# Fitting an antibody Fv to a FimD/PapC C-terminal domain

A surface built largely from β-strands poses a mixed chemical problem. At this site on the FimD/PapC C-terminal domain-containing protein of Klebsiella pneumoniae, nonpolar side chains lie among acidic, basic and neutral polar ones. A binder must cover the surface while compensating any polar group that it deprives of water.

The target sequence: KLESLPVRANYAGNIGRRALIQLEMPGDKPVPYGSTVTIKNSANTQANIVSDEGMVYLSGLQDSGELLVLWGQRQDQRCNATYQLLPTQGSLTTSKAICR

The starting antibody Fv: VH: QVQLQQSGAELAKPGASVNLSCKASGYNFTSHLLHWVKQRPGQGLEWIGYIFPLDDITSYNQQFKDKATLTADKSSSTAYMQLSRLTYEDSSVYYCARLPPFPTRYSQLPNVWGTGTTVTVSS VL: DVLMTQIPLSLPVSLGDQASISCRSSQNLLDYNGNTYLEWYLQKPGQSPKLLIYKTSNRFSGVPDRFSGSGSGTDFTLKISRVEAEDLGVYYCFQQLNNLYTFGSGTKLEIK

Predicted complex (target, then binder):
């Protein structure tokens, strides 16, 4: 049994959910290594860097939302992903998101 | 190339503690979960828990919550597991492993397991 | 906690036989996105476990097509259509759901 931790706090911190998200493009192809990821419409505008196999760590997340993923300046070097984080008893959620 | 190098065999007495290490190389240590797994002789694999080294976030199998403590040192890319209050049932091989959470046909870094550390608890 | 039970614990076969190994979970393994992350590993003597099947039914790179996985919900099966000597060892199912990770109890495939 995993220990339950708050997903969200009501104090004046920038505390949200934390997730290790595996980002994939259609067809199960991972998002490129080195891509930058930002959380759309969030006060937390920090970009995070995709590691191998499309893995990126993000904090300050809502239960669901949108991500912008970029690996270049052209329109075909970006994609958008929607994430959905299920309730969890741990402080970190692992999740997969399709980036289109 | 991705590698997990584990520390050498441990001999301990009942009631003692041991610390096992797992040094990672060839990948971004802080961007992936690192799992620990127990395998007693002639028995199956038991998942102990994982650590996410960036923030020392851990998750434990309930059976091991009071037995194992997982930590990591980001500067040396090394994960540690302390086993406390050892009993004879703790005699086992212990593996660290990087397991992909969502494998696909495009996974280029297959499951990586350490070589295992044997812990022997005897009087 | 998710419990994973394998049947049988020991499976003696002759080379060339078909083998079938069952794995049952205590909970439905279908995740929010409609995927079932149930994997099968083979551990040969003296070696670390190696991935055979991922996401219930997909063979990992380099795994012979005599291996197939199937199942849904709580009941899963690994089949080997024609057992070869290199297939001997202990097979484990392994699940990930909602940050819970569990190996099955193991099935030893061995020669009669």
């Amino acid at each position: 049994k995993l220990e339950s931790l708050p997903v969200r706090a009501n104090y004046a911190g920038n505390i949200g959910r934390r997730a290790l998200i595996q980002l994939e493009m259609p067809g199960d192809k991972p998002v490129p290594y080195g891509s930058t990821v930002t959380i759309k419409n969030s006060a937390n505008t920090q970009a995070n860097i995709v590691s191998d196999e499309g893995m990126v760590y993000l904090s300050g997340l809502q239960d669901s939302g949108e991500l912008l993923v970029l690996w270049g300046q052209r329109q075909d070097q970006r994609c958008n992903a929607t994430y959905q984080l299920l309730p969890t008893q741990g402080s970190l959620t692992t999740s997969k998101a399709i980036c289109r | 190339q991705v590698q997990l190098q584990q520390s050498g065999a441990e001999l301990a007495k009942p009631g003692a503690s041991v610390n096992l290490s797992c040094k990672a190389s060839g990948y971004n240590f802080t961007s992936h979960l690192l799992h620990w797994v127990k395998q007693r002789p002639g028995q199956g694999l038991e998942w102990i828990g994982y650590i996410f080294p960036l923030d020392d976030i851990t998750s434990y199998n309930q059976q091991f919550k009071d037995k194992a403590t997982l930590t990591a040192d980001k500067s040396s890319s090394t994960a540690y597991m302390q086993l406390s209050r050892l009993t004879y049932e703790d005699s086992s091989v212990y593996y660290c492993a990087r397991l992909p959470p969502f494998p696909t046909r495009y996974s280029q870094l297959p499951n990586v397991w350490g070589t295992g550390t044997t812990v022997t608890v005897s009087s | 906690d998710v419990l994973m039970t394998q049947i049988p614990l020991s499976l003696p076969v002759s080379l060339g036989d078909q083998a079938s190994i069952s794995c049952r979970s205590s909970q439905n393994l279908l995740d929010y996105n409609g995927n079932t992350y149930l994997e099968w590993y083979l551990q040969k003597p003296g070696q670390s476990p190696k991935l055979l099947i991922y996401k219930t039914s997909n063979r990992f790179s380099g795994v012979p097509d005599r291996f197939s996985g199937s199942g849904s919900g709580t009941d899963f099966t690994l089949k080997i259509s024609r057992v070869e000597a290199e297939d001997l060892g202990v097979y484990y199912c392994f699940q990930q759901l909602n940050n819970l990770y569990t190996f099955g109890s193991g099935t030893k495939l061995e020669i009669k």

All structures and outcomes here are computed predictions, untested by experiment. Numbering is sequential along each chain and follows no antibody convention. Binder residues are labelled heavy or light, and each trial mutates the running best, initially the starting design.

## 1. Heavy Asp55→His + heavy Phe102→Leu + light Asn98→Ser

These three mutations are evaluated together, and the result is a looser predicted binder than the starting design. In CDR-H2, histidine at heavy 55 gives up a salt bridge with target Arg18 and a hydrogen bond to target Tyr57, against which it now simply rests. In CDR-H3, heavy Phe102 lies on target Gln22, Thr94, Ser95 and Lys96, with a backbone hydrogen bond to Gln22; leucine only packs against Gln22 and Glu24. Light Ser98 gains a bond to the target Thr94 backbone, and the pose shifts. No single mutation can be blamed.

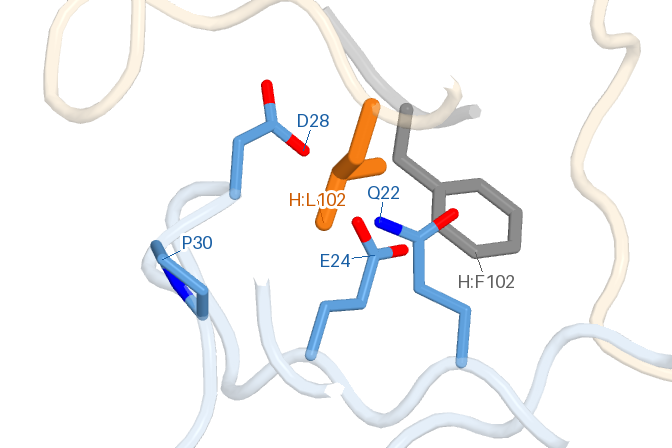
Heavy Phe102→Leu near target Gln22, Glu24, Asp28 and Pro30, with the old binder overlaid on the new pose, the old side chain gray, the new one orange and target residues blue. In every panel, a dashed line is a polar contact in that particular model; the discussion ignores those that don't recur across predictions.

## 2. Heavy Leu33→Trp + heavy Tyr106→Arg

Per the model, this pair probably impairs recognition severely. Beforehand, heavy Leu33 touches target Leu20, and heavy Tyr106 lies against target Asp28 and Lys29. The mutant cannot be placed reliably on the target, so there are no new contacts to explain the loss.

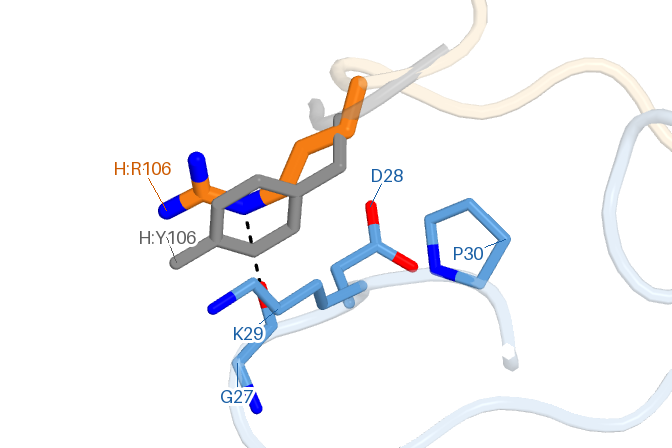
Heavy Tyr106→Arg with target Gly27, Asp28, Lys29 and Pro30.

## 3. Heavy Asp55→Glu

With heavy Asp55→Glu in place, the Fv is predicted to bind better, and it becomes the running best. Glutamate keeps the charge and adds a methylene. It packs against target Tyr57, giving up the hydrogen bond to that residue and the salt bridge with target Arg18. Elsewhere, light Asp31 meets target Leu86, while light Tyr37 loses its bond to target Lys96. These exchanges do not readily explain the gain.

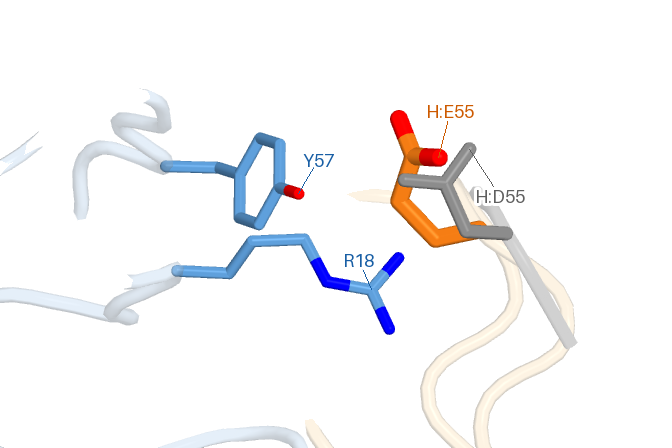
Heavy Asp55→Glu beside target Arg18 and Tyr57.

## 4. Light Tyr32→Ile

The thing to know about light Tyr32→Ile is that it leaves the predicted interaction about as strong, so it is not retained. This CDR-L1 side chain moves from target Leu86 and Pro87 to Gln84 and Leu86, suggesting that an aliphatic group can supply comparable packing.

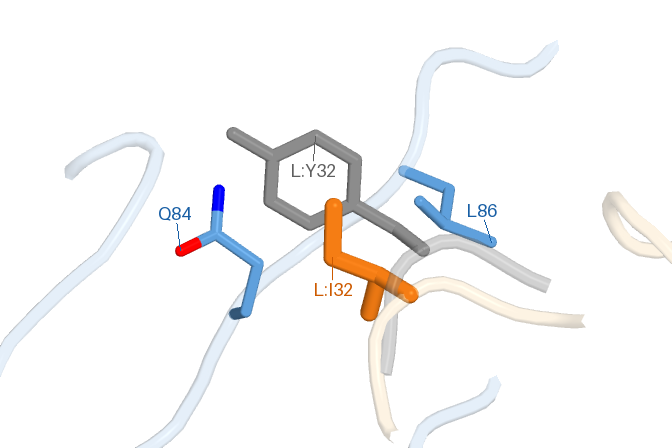
Light Tyr32→Ile near target Gln84 and Leu86, with the old binder overlaid on the new pose.

## 5. Heavy Asp56→Gly

Here heavy Asp56→Gly is evaluated, and the Fv is predicted to bind about as tightly as the running best. Neither residue makes a lasting target contact from this CDR-H2 position, which may explain the indifference. Aspartate stays.

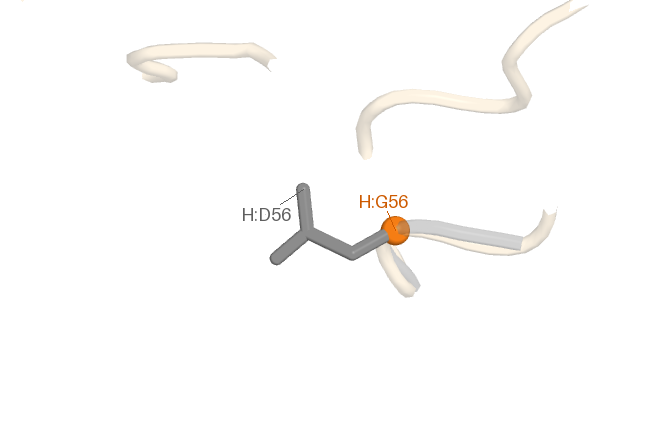
Heavy Asp56→Gly, with no target residue near enough to draw.

## 6. Heavy Phe52→Tyr + light Tyr37→Phe

According to the model, these mutations probably impair recognition. Heavy 52 gains a hydroxyl but still touches target Leu20, Tyr57 and Leu92. Light 37 loses one and goes from grazing target Lys96 to packing against it. This trial cannot separate their effects, and both are discarded.

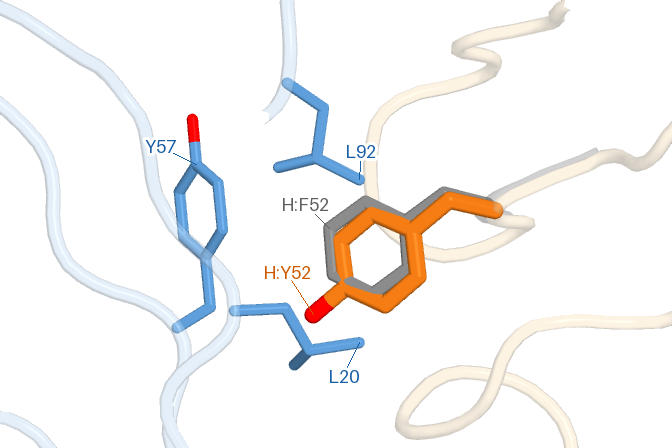
Heavy Phe52→Tyr among target Leu20, Tyr57 and Leu92.

## 7. Heavy Tyr106→His

With heavy Tyr106→His in place, the Fv is expected to bind about the same. Tyrosine rests on target Gly27 and Asp28, whereas histidine hydrogen-bonds to the Gly27 backbone and lies against Asp28 and Lys29. The smaller polar ring appears to make an even trade, and tyrosine is kept.

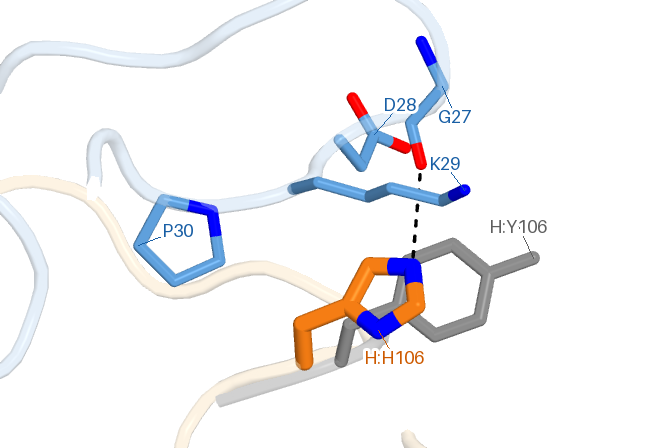
Heavy Tyr106→His beside target Gly27, Asp28, Lys29 and Pro30.

## 8. Heavy Phe52→Tyr

The point about heavy Phe52→Tyr alone is that it weakens the predicted interaction, so it could account for the loss in trial 6. The ring keeps its neighbours, target Leu20, Tyr57 and Leu92, although light Asp31 leaves target Leu86. A reasonable inference is that the hydroxyl sheds water in this nonpolar patch without gaining a hydrogen bond in return.

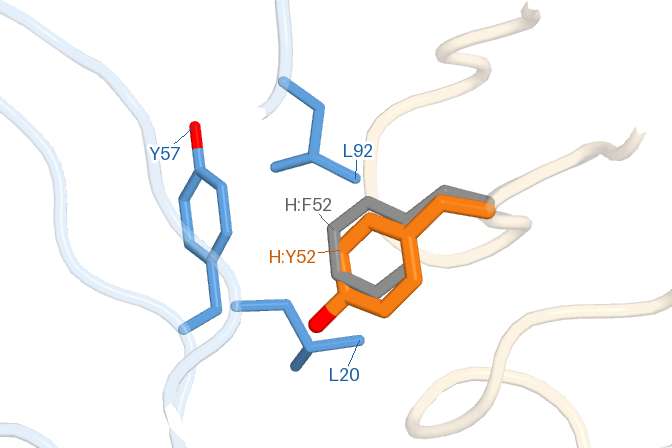
Heavy Phe52→Tyr with target Leu20, Tyr57 and Leu92.

## 9. Heavy Ser31→Leu + heavy Pro101→Thr

Evaluated together, these mutations give as tight a predicted binder as the running best. Leucine at heavy 31 turns a glancing contact into packing against target Ser51. Threonine at heavy 101 touches target Met55 and Thr94, as proline does. Both positions seem to allow some variation, but neither change is carried forward.

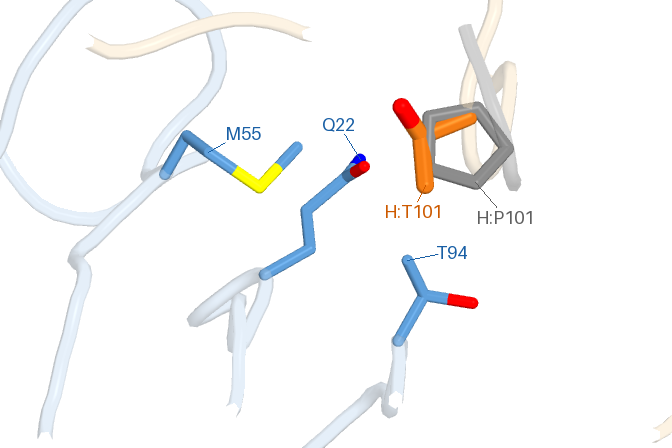
Heavy Pro101→Thr near target Gln22, Met55 and Thr94.

## 10. Heavy Ser31→Ile + heavy Phe102→Arg + light Asn99→Leu

Per the model, this combination probably impairs recognition greatly. Heavy Arg102 keeps the backbone bond to target Gln22 and adds a bond to Thr94, but no longer covers Ser95 and Lys96. Light Leu99 replaces a hydrogen bond to the target Leu92 backbone with packing, heavy Ile31 reaches target Ile49 and Ser51, and the binder shifts. A cation may be unwelcome near target Lys96, though that effect is not isolated.

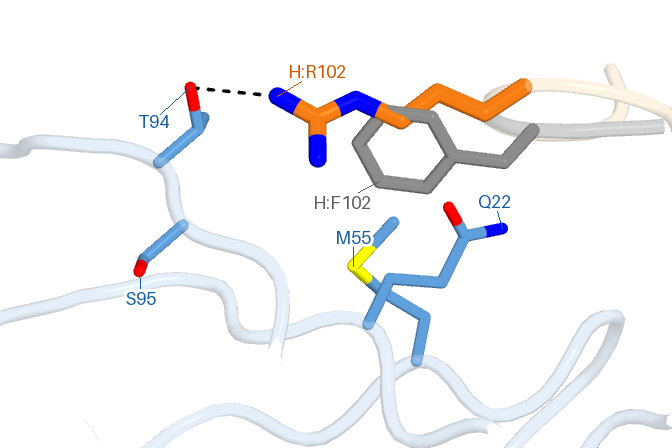
Heavy Phe102→Arg near target Gln22, Met55, Thr94 and Ser95, with the old binder overlaid on the new pose.

## 11. Heavy Phe52→Met + heavy Pro101→Ile

With these two mutations in place, the Fv is predicted to bind worse. Heavy Met52 retains target Tyr57 and Leu92 but loses Leu20, which heavy Ile101 now reaches. Flexible methionine may fill the patch less well than a flat ring, or removing proline may loosen CDR-H3.

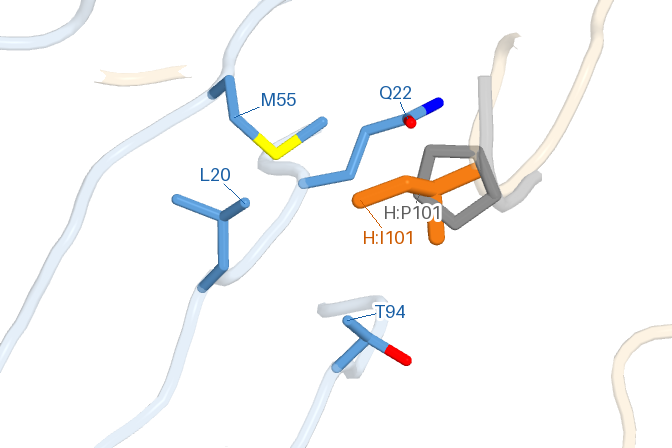
Heavy Pro101→Ile among target Leu20, Gln22, Met55 and Thr94.

## 12. Heavy Phe102→Trp

What matters about heavy Phe102→Trp is that it weakens the modelled interaction. Tryptophan preserves the backbone bond to target Gln22 and the packing against Gln22, Thr94, Ser95 and Lys96, so the contacts do not explain the loss. Perhaps the larger indole fits the same space less comfortably.

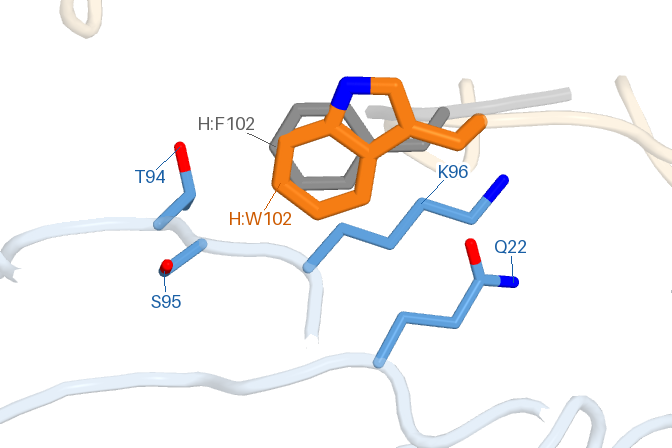
Heavy Phe102→Trp against target Gln22, Thr94, Ser95 and Lys96.

## 13. Heavy Leu54→Gly + light Asn35→Asp

This pair is evaluated next, and the result is a tighter predicted binder, which becomes the running best. Light 35, previously without a stable target contact, forms a salt bridge with target Lys96, and light Tyr37 regains its hydrogen bond to that lysine. Heavy Gly54 gives up leucine's contact with target Tyr57. Charge pairing is an attractive explanation, but glycine's backbone freedom could also contribute.

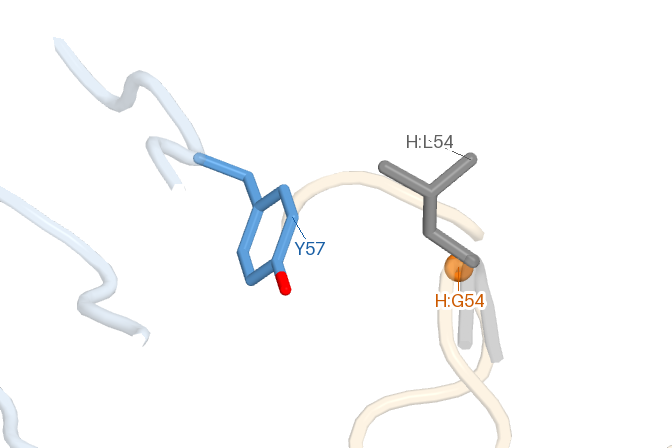
Heavy Leu54→Gly beside target Tyr57.

## 14. Heavy Asn28→Thr + heavy Pro110→Lys + light Asn33→His

In the model, these mutations probably enhance recognition, and all three are carried forward. Heavy Thr28 keeps a backbone bond to target Asp52 and exchanges a hydrogen bond to Ser51 for one to Asp52. Heavy Lys110 reaches target Glu53, bringing opposite charges closer, though it packs without forming a salt bridge. Light His33 lies against target Lys96 and bonds to its backbone, where asparagine only brushed the residue. Any of these could contribute.

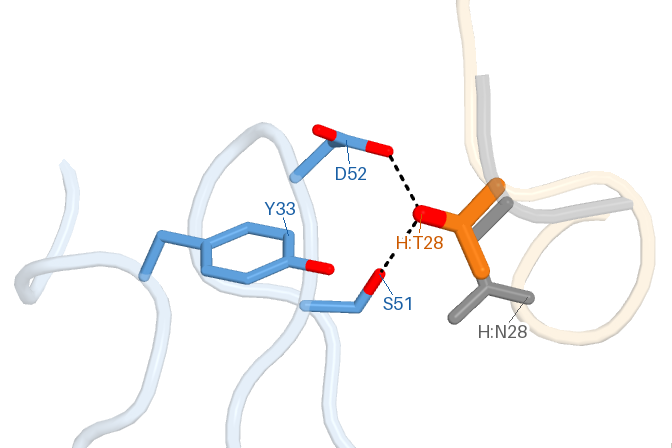
Heavy Asn28→Thr near target Tyr33, Ser51 and Asp52.

## 15. Heavy Ser31→Gly + heavy Phe102→Leu + light His33→Phe

With this set in place, the Fv is expected to bind far worse. Each position loses a hydrogen bond: heavy 31 to target Ser51, heavy 102 to target Gln22, and light 33 to the target Lys96 backbone. Heavy Leu102 covers only target Ser95 and Lys96, while light Phe33, lacking histidine's ring nitrogens, lies against target Gln84 and Leu86. The losses plausibly accumulate.

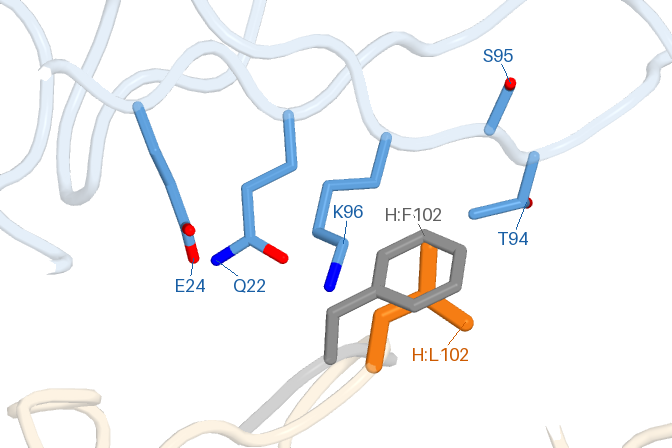
Heavy Phe102→Leu with target Gln22, Glu24, Thr94, Ser95 and Lys96.

## 16. Heavy Ser31→Pro + heavy Tyr50→Phe + light Asn99→Tyr

The thing to know about this combination is that it weakens the predicted interaction. Heavy Phe50 preserves contact with target Leu92, but heavy Pro31 touches target Ser51 without serine's hydrogen bond. Light Tyr99 rests on target Thr88, abandoning bonds to Thr94 and the Leu92 backbone. The new packing apparently fails to repay the lost polar contacts.

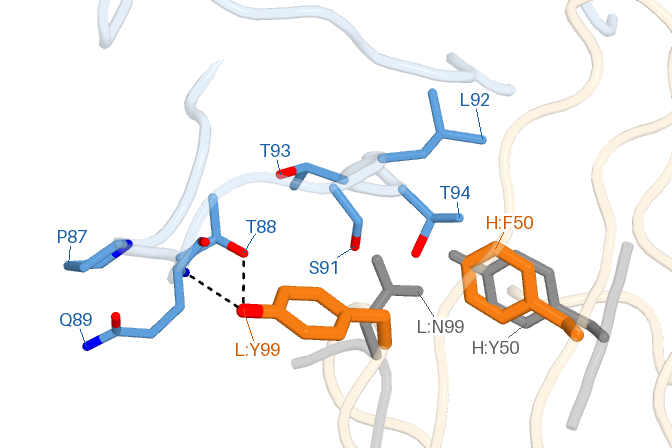
Light Asn99→Tyr + heavy Tyr50→Phe, with target residues including Thr88, Leu92 and Thr94.

## 17. Heavy Tyr50→Trp + heavy Glu55→Leu + light Tyr101→Leu

Evaluated as a group, these mutations yield a looser predicted binder than the running best. Heavy Trp50 still touches target Leu92, and heavy Leu55 still touches target Tyr57. Light 101 loses a marginal contact with target Thr94, and heavy Ile57 leaves target Arg18. Removing an acid near that arginine may be costly, but the cause remains unresolved.

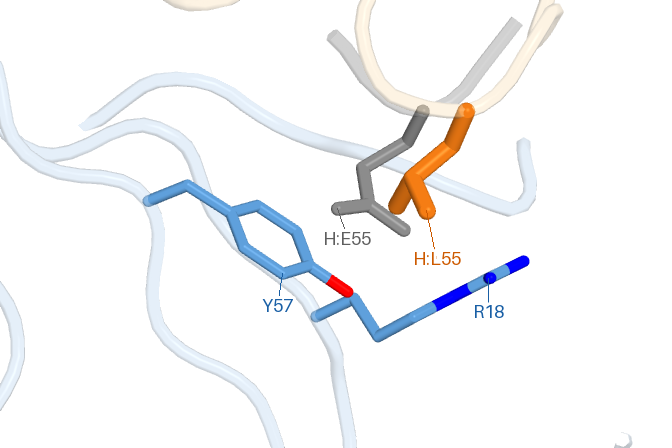
Heavy Glu55→Leu beside target Arg18 and Tyr57.

## 18. Light Asn98→Met

Per the model, light Asn98→Met probably leaves recognition intact. Asparagine skims target Leu86 and Thr88, and methionine skims Leu86 and Pro87. Neither seems to engage enough surface to matter, and the running best stands.

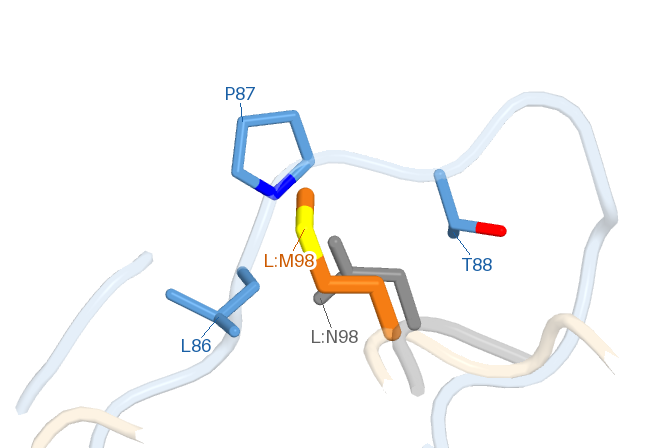
Light Asn98→Met near target Leu86, Pro87 and Thr88.

## The resulting design and what the target favors

The best design overall comes from trial 14 and is predicted to bind far better than the start. It carries heavy Asn28→Thr + heavy Leu54→Gly + heavy Asp55→Glu + heavy Pro110→Lys + light Asn33→His + light Asn35→Asp.

Its sequence: VH: QVQLQQSGAELAKPGASVNLSCKASGYTFTSHLLHWVKQRPGQGLEWIGYIFPGEDITSYNQQFKDKATLTADKSSSTAYMQLSRLTYEDSSVYYCARLPPFPTRYSQLKNVWGTGTTVTVSS VL: DVLMTQIPLSLPVSLGDQASISCRSSQNLLDYHGDTYLEWYLQKPGQSPKLLIYKTSNRFSGVPDRFSGSGSGTDFTLKISRVEAEDLGVYYCFQQLNNLYTFGSGTKLEIK

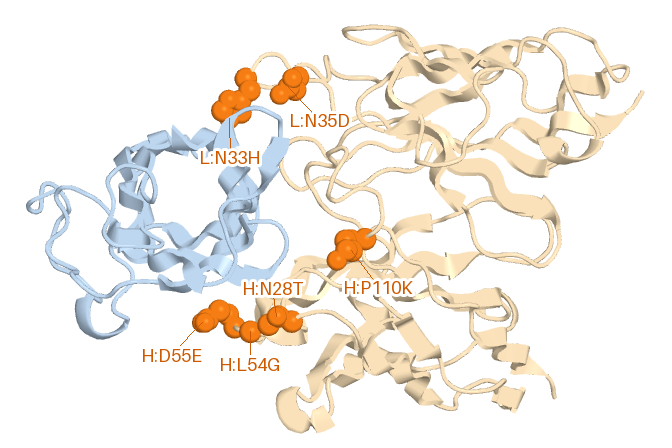
The final complex, with the target pale blue, the binder pale orange and side chains that differ from the start as orange spheres.

The predictions favor two phenylalanines: heavy 52 against target Leu20, Tyr57 and Leu92, and heavy 102 across target Gln22 and Thr94 to Lys96. Every design that replaces either fares worse, including the conservative single mutations to tyrosine at heavy 52 and tryptophan at heavy 102.

Around these rings, the predictions favor matched polar groups. Target Lys96 is met by an acid at light 35 and by hydrogen-bonding rings at light 33 and 37. Target Ser51, Asp52 and Glu53 are met by small hydroxyl side chains at heavy 28 and 31 and by the basic heavy Arg98 and Lys110. Glutamate is preferred to aspartate at heavy 55, the only gain traced to a single mutation; the others, including glycine at heavy 54, are supported only in combination.

Heavy 56 and light 98 tolerate the substitutions tried, as do light 32 with isoleucine and heavy 106 with histidine. The changes to avoid, on these predictions, are replacing either phenylalanine, pairing tryptophan at heavy 33 with arginine at heavy 106 and, less certainly, trading the hydrogen bonds of light His33 or light Asn99 for packing alone.